Our target is a PIN domain nuclease from an Acidobacteriota bacterium.

Target sequence: MRFLVDTSVLLWSTAEEHKLNPRAKELLSSQSSELFLSAASAWEIAIKYALGILKLHASPELYIPEVLSAMDIHALGISLVHAIDAGKLPQHHRDPFDRMLVAQANTEQMVLLTADRIFEKYRVEQVFCGK

Starting antibody Fv, numbered sequentially along each chain: VH: EVQLVQSGPELKKPGASVKVSCKASGYSITLRGMNWVRQAPGQGLEWMGWIRKSGSGPTYADDFKGRFVFSLDTSVSTAYLQISSLKAEDTAVYYCERALFGDNWGQGTLVTVSS VL: DIQVTQSPSSLSASVGDRVTITCITSTDIKIAVNWYQQKPGKVPKLLISGTDNLRPGVPSRFSGSGSGTDFTLTISSLQPEDVATYYCLQYGLYPRTFGQGTKVEIK

A model of the two together, with the target as the first chain:
């Protein structure tokens, strides 16, 4: 099954694993899971790191490729279709990164792994990974 | 807290096999990979390779392709290093080390190969 | 395979001296270098990740710098407890490669 990992779930899986519920740990660890990280999440990480609000073991240009390699996660680029579809989504909140993830998950037929219940307001297949 | 506890020292003869274990606690052994590092007596550190969750399989450095096999047993949260056809030059301390930035090491397992 | 040359192989310095250890790679690895300390009979300890990120609990006299192919570990004021062998590890390319080590002693 193909999963799109949101930013918080990725960060928790590398530094704060205790925040993940048992289902999330199972899906992230499973051999049958094909995991993806959006370029939107990479951009969000880079922004937060540059602002000094996100502490990492290394700067994002090293951190992100190392995490993808260590956890066997595939990078997912942003297409024009993703961007256009994201723009059509209802603005249940102001976070454009979250709307991009919804659009990409739907277009790419992926299940979103998320720690944020705001995604329940969108029509997207998802698994809640928090507590 | 993350802990990596390795099996005890081994004394073997040339041609035998050995299986070193590395039991992990405090994290999911399949979320991150496991590196293996060798240190021969009086020598430096040598990266042998690593193993991740099974979709990718193990990766070996060139000098360790063949007789060295990494495996994971998720049911007991343990990584293994198996060395077959042991040679005297395999005498070393073998470390497991949690993947991603190398911040947790096992205590090391001394394998001694002598006639 | 990538070559990693660490220098010097050994050094002897007085308490309080500034010590520099260099690690040169045959290929541009950007910032993918870690530095480890190994005291006699002990397991290696990560001091610095990603060239210059000082790990929690490591004294501030340790620092790292560099990029591309040239990397440096600096001990600003050598202390008796710093007697150890120091290793760089490049992980910008596979296979990951340690330098051969630098043994640091007190005069």

The structures and binding outcomes you will see all come from computational prediction, not from measurement.

We begin with heavy R32->Y and light R55->Y. Heavy R32, in CDR-H1, hydrogen-bonds to the backbone of target T14, while light R55, in CDR-L2, hydrogen-bonds to and rests against target H57. Predicted binding drops, so the starting design remains our reference. Heavy Y32 reaches the target's S13 backbone and M71, but light Y55 lies against H57 without a hydrogen bond. That loss may contribute, as may thinner packing by CDR-H3.

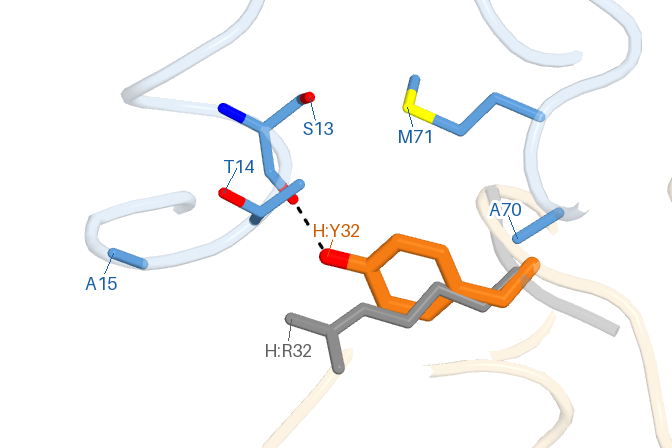
Heavy R32->Y near target S13, T14 and M71, with the old side chain gray, the new one orange and target residues blue. These views use one predicted model apiece and draw its polar contacts as dashes; a bond that most other predictions lack is treated as absent in the text.

Next come heavy L31->K, heavy D103->E and light Y91->R. Heavy L31 contacts target L28, heavy D103 grazes target H57, and light Y91 lies against target L62 and E66. In this variant, predicted recognition is far poorer, and we keep the reference. No reliable binding pose emerges. Placing charges beside two target leucines is plausibly costly, though we cannot single out a mutation.

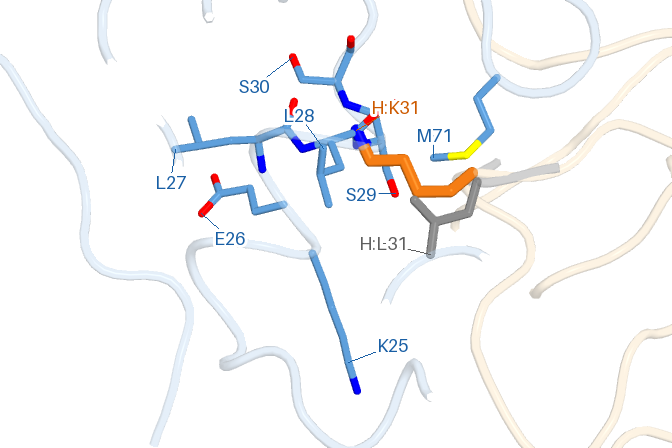
Heavy L31->K, overlaid on the reference pose, near target L28, S29 and M71.

Now take heavy G55->E and light N53->D. The glycine, in CDR-H2, has no lasting target contact, and the asparagine, in CDR-L2, touches target H57. Modelled binding after these mutations is greatly reduced, and both are dropped. There is no dependable pose to inspect. Added negative charge may suit this partly acidic surface badly, or the loop may need glycine's flexibility.

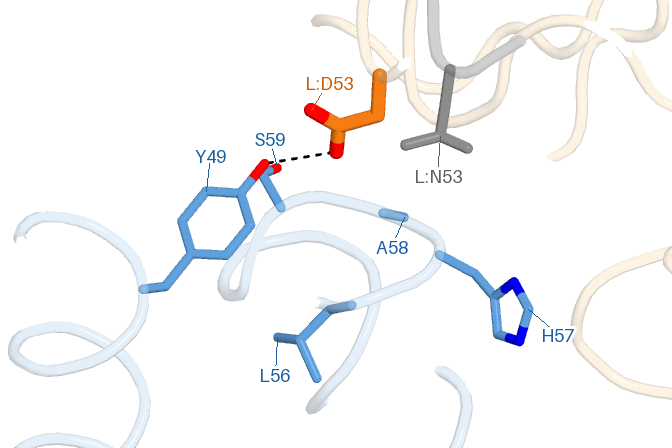
Light N53->D beside target L56, H57 and A58.

The pair we consider here is heavy L100->R and D103->E, both in CDR-H3. The leucine nestles among target T14, E66, V67 and A70, and the aspartate just brushes target H57. Predicted binding worsens sharply, and the reference stands. The complex cannot be placed with confidence. Arginine may be too long and polar for the leucine's niche, but D103->E has now appeared in two such variants and could also be responsible.

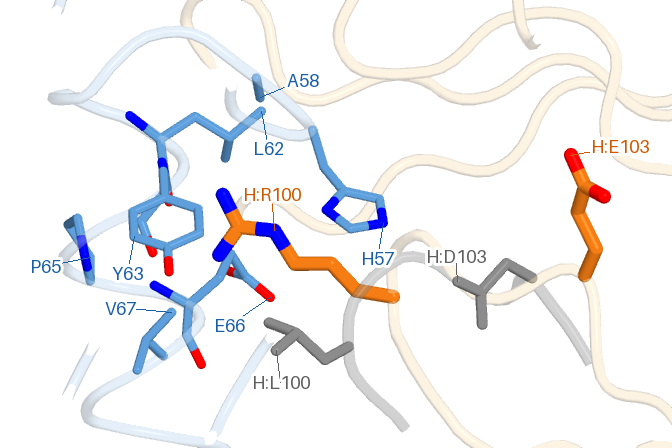
Heavy L100->R and D103->E, overlaid on the reference pose, near target H57, E66 and V67.

We then try heavy G33->A with light N53->T. The glycine, in CDR-H1, hardly reaches target A70, and the asparagine sits against target H57. Predicted binding rises, and this becomes the reference. Heavy A33 now packs against target A70 and shares a backbone-to-backbone hydrogen bond with it, while light T53 keeps the H57 contact. A methyl group filling a small gap is an attractive explanation, though the threonine may help too.

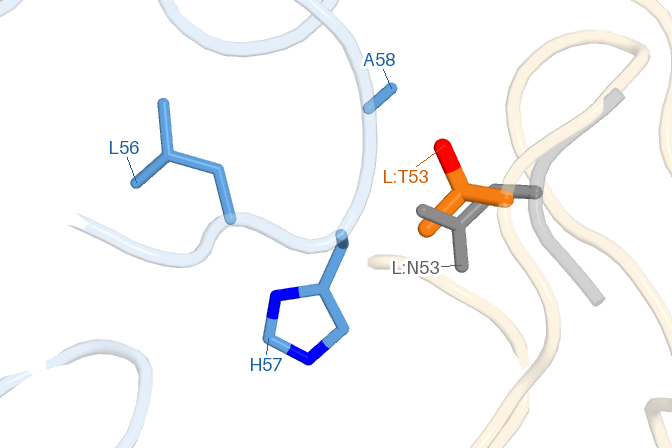
Light N53->T beside target L56, H57 and A58.

Consider heavy R32->L and light I31->V. In the new reference, the arginine hydrogen-bonds to the backbone of target S13 and T14, and the isoleucine, in CDR-L1, covers target E61 and L62. Recognition is predicted to be much poorer, so neither is kept. Leucine exchanges those hydrogen bonds for contact with target M71, and the shorter valine reaches only L62. Heavy R98 also loses its salt bridge to target E17. Several losses may add up here.

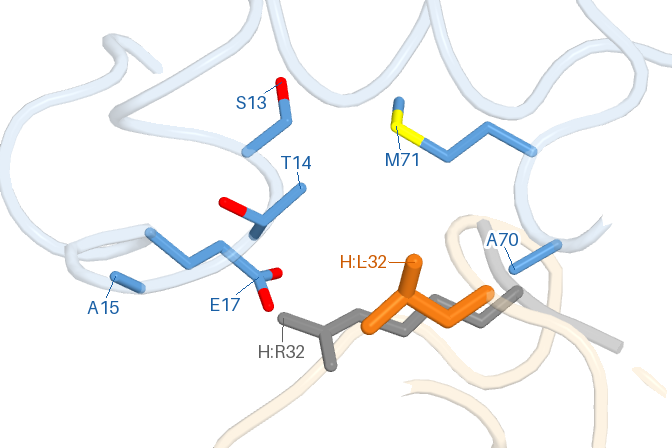
Heavy R32->L near target S13, T14, E17 and M71.

Within CDR-H1, we turn to heavy S28->T and L31->I. The serine hydrogen-bonds to target S29, and the leucine touches target E17, L28 and M71. Computed binding is about unchanged, so the reference stays. Heavy T28 bonds to target E17 through both backbone and side chain, and heavy I31 settles against target L28 and S29. With the salt bridge from heavy R98 to E17 gone, this looks like an even trade.

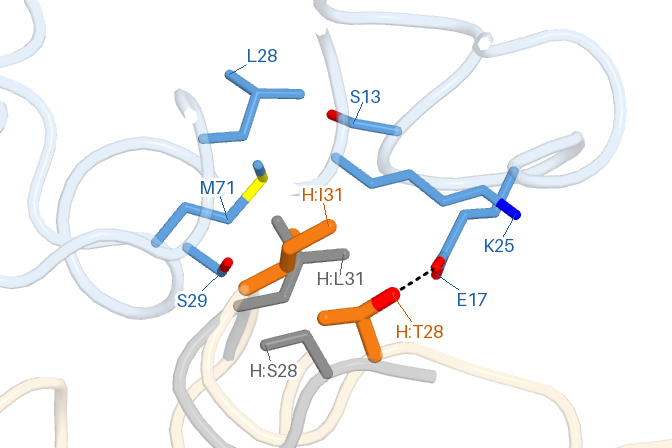
Heavy L31->I and S28->T near target E17, K25, L28 and S29.

Our next variant combines heavy S54->R, heavy L100->D and light T53->F. Heavy S54 hydrogen-bonds to target D72, heavy L100 occupies its niche by target T14 and V67, and light T53 touches target H57. Binding worsens greatly in the prediction, and we discard all three. Heavy R54 bonds extensively to the target backbone at S30, S33, M71 and D72, and light F53 still meets H57. Heavy D100, however, only skims target E66. Trading hydrophobic packing for an acid beside another acid probably outweighs any gain.

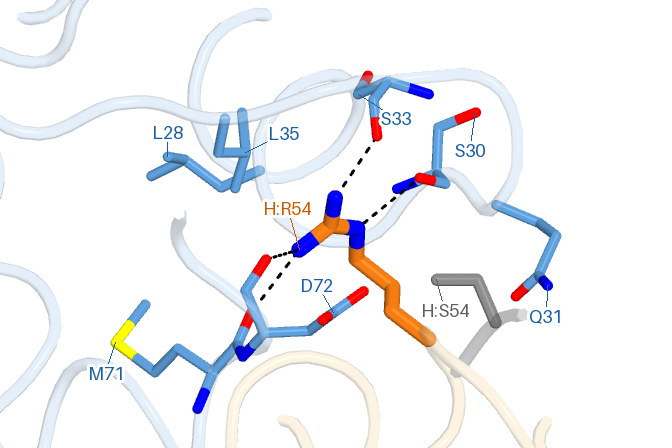
Heavy S54->R near target S30, S33, L35, M71 and D72.

On the light chain, we try S49->V and Y91->M. The framework serine hydrogen-bonds to the backbone of target H57, and the CDR-L3 tyrosine contacts target L62 and E66. Predicted binding holds steady, leaving the reference in place. Valine gives up the hydrogen bond, but methionine preserves the tyrosine's contacts. So, in this combination at least, neither that bond nor an aromatic ring seems essential.

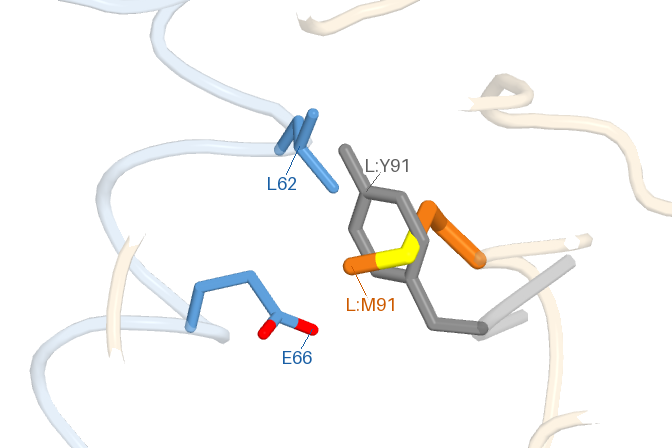
Light Y91->M beside target L62 and E66.

Heavy S28->T and L31->I now return, joined by heavy K53->R. The serine bonds to target S29, and the leucine touches target E17, L28 and M71. The lysine, in CDR-H2, lies along target S29 and bonds to the backbone of target S33. Predicted recognition is better, and all three enter the reference. Heavy T28 again engages target E17. Heavy R53 reaches target L35 and bonds to the backbone of target S30, S33, M71 and D72. Since the other two mutations were neutral as a pair, arginine likely makes the difference, its guanidinium group bridging more backbone carbonyls than lysine can.

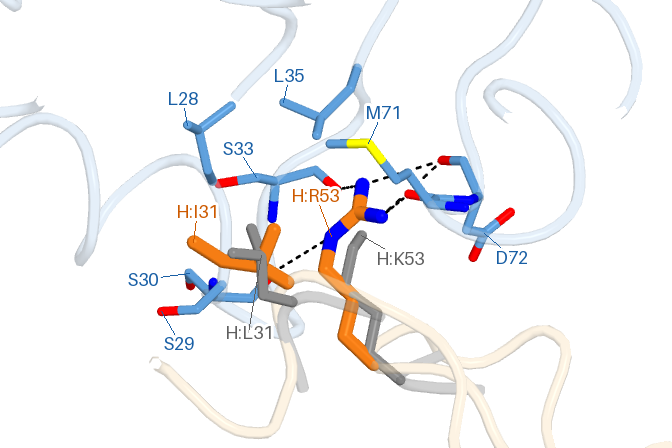
Heavy K53->R and L31->I near target L28, S29, S30, S33, L35, M71 and D72.

Here are three conservative mutations: heavy R32->K, light R55->K and light Y91->F. The original residues contact target T14, target H57, and target L62 and E66, respectively. Modelled binding after these swaps is reduced, and we retain the reference. Light K55 keeps its hydrogen bond to H57 but no longer rests against it, and the other contacts persist. Arginine's flat end may suit histidine better, but the contacts explain little here.

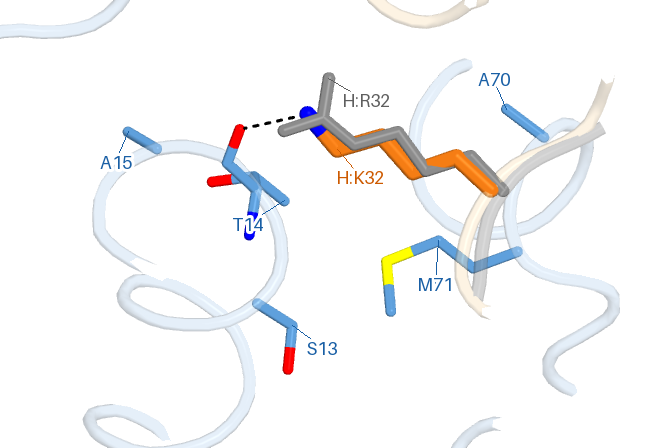
Heavy R32->K near target S13, T14 and M71.

The mutations in question now are heavy R52->E and R53->Y. Heavy R52 bonds to the backbone of target S69 and forms a salt bridge with target D72, while heavy R53 bridges the target backbone around S30, S33 and D72. Predicted binding worsens drastically, and the reference is unchanged. No trustworthy pose is found. Glutamate would probably repel D72, and tyrosine could hardly reproduce arginine's network of hydrogen bonds.

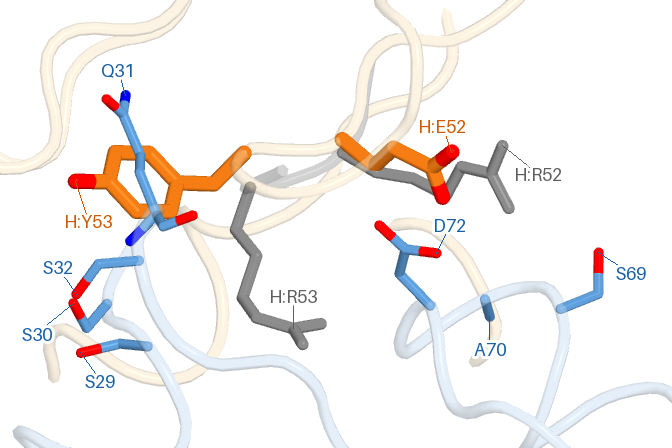
Heavy R53->Y and R52->E, overlaid on the reference pose, near target S29, S30, S69 and D72.

We move to heavy A33->Y and light Y94->L. The alanine both packs against and backbone-bonds to target A70, and the tyrosine hydrogen-bonds to target S69. Predicted binding drops steeply, so we set both aside. Heavy Y33 still touches A70 but loses the backbone bond, light L94 makes no consistent contact, and heavy T28 lets go of target E17. The bulky ring may be pushing CDR-H1 out of position.

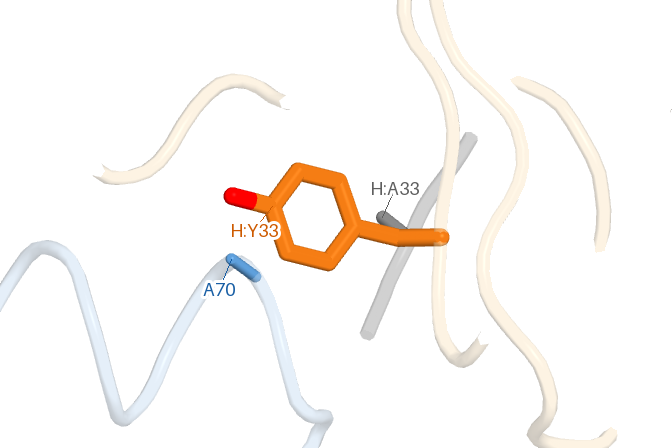
Heavy A33->Y beside target A70.

Now look at heavy T30->G and R32->A. The threonine hydrogen-bonds to the backbone of target S29, and the arginine to that of target T14. Recognition is predicted to be better, and we adopt this as the reference. Yet both new residues scarcely touch the target, and heavy L100 retains only its T14 contact. Elsewhere, heavy D103 gains a hydrogen bond to target H57, and light A32 regains target L62. Smaller side chains may let the antibody seat more comfortably, but the contacts do not clearly account for the gain.

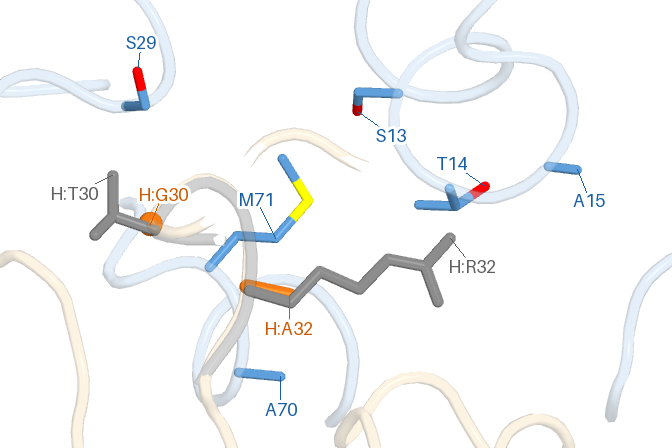
Heavy R32->A and T30->G near target T14, S29, A70 and M71.

Take heavy R53->K with light Y91->L. The arginine bonds to the backbone of target S30, S33 and D72, and the tyrosine lies against target L62 and E66. Computed binding is reduced, and neither mutation is carried forward. Lysine loses that network, lying instead along target L28, S29 and S30, while leucine merely grazes E66. Either loss could matter, and the first agrees with our earlier evidence for arginine.

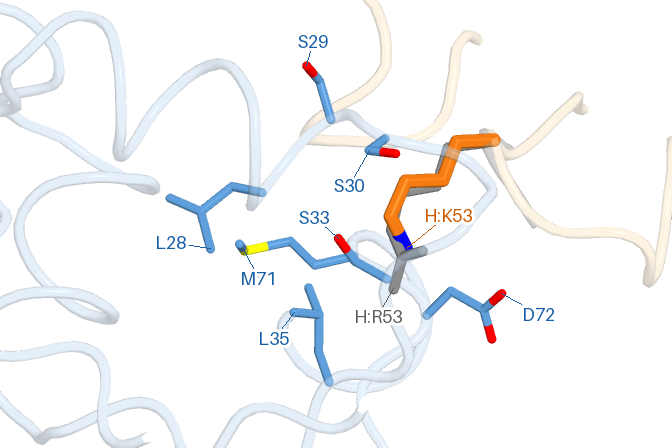
Heavy R53->K near target L28, S29, S30, S33 and D72.

The best design overall therefore carries heavy S28->T, T30->G, L31->I, R32->A, G33->A and K53->R, plus light N53->T. Its modelled interface is confident, and it is predicted to bind far better than the start.

Final sequences: VH: EVQLVQSGPELKKPGASVKVSCKASGYTIGIAAMNWVRQAPGQGLEWMGWIRRSGSGPTYADDFKGRFVFSLDTSVSTAYLQISSLKAEDTAVYYCERALFGDNWGQGTLVTVSS VL: DIQVTQSPSSLSASVGDRVTITCITSTDIKIAVNWYQQKPGKVPKLLISGTDTLRPGVPSRFSGSGSGTDFTLTISSLQPEDVATYYCLQYGLYPRTFGQGTKVEIK

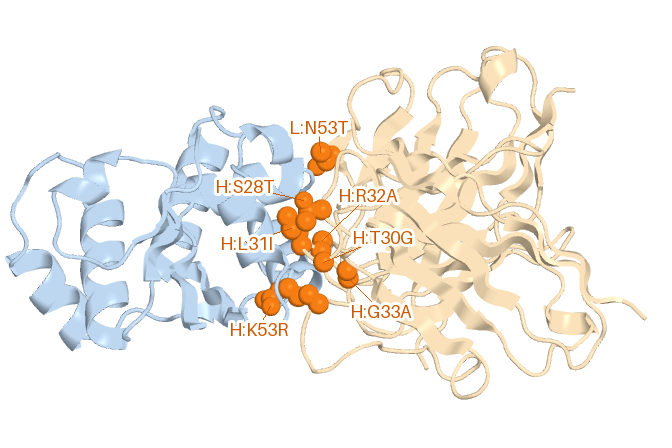
The final complex, with the target pale blue, the antibody pale orange and mutated side chains as orange spheres.

So what does this target want? The predictions favor arginines at heavy 52 and 53, one pairing with target D72 and the other bridging the nearby backbone, most clearly at position 53. In CDR-H1, they favor small residues at heavy 30, 32 and 33, with alanine 33 close against target A70. Heavy 28 supplies hydrogen bonds to target E17, and heavy 31 an aliphatic side chain for target L28.

Across the rest of the interface, the favored designs keep hydrophobic heavy L100 and F101 against target T14 and Y63, respectively. Light R55 holds target H57, light R96 pairs with target E66, and light I31 and a tyrosine, or possibly methionine, at light 91 cover target L62.

With the caveat that these mutations came in combinations, the predictions argue against charge at heavy 31, heavy 100 or light 91, against bulk at heavy 33, and against new acidic residues, particularly facing target D72 or E66.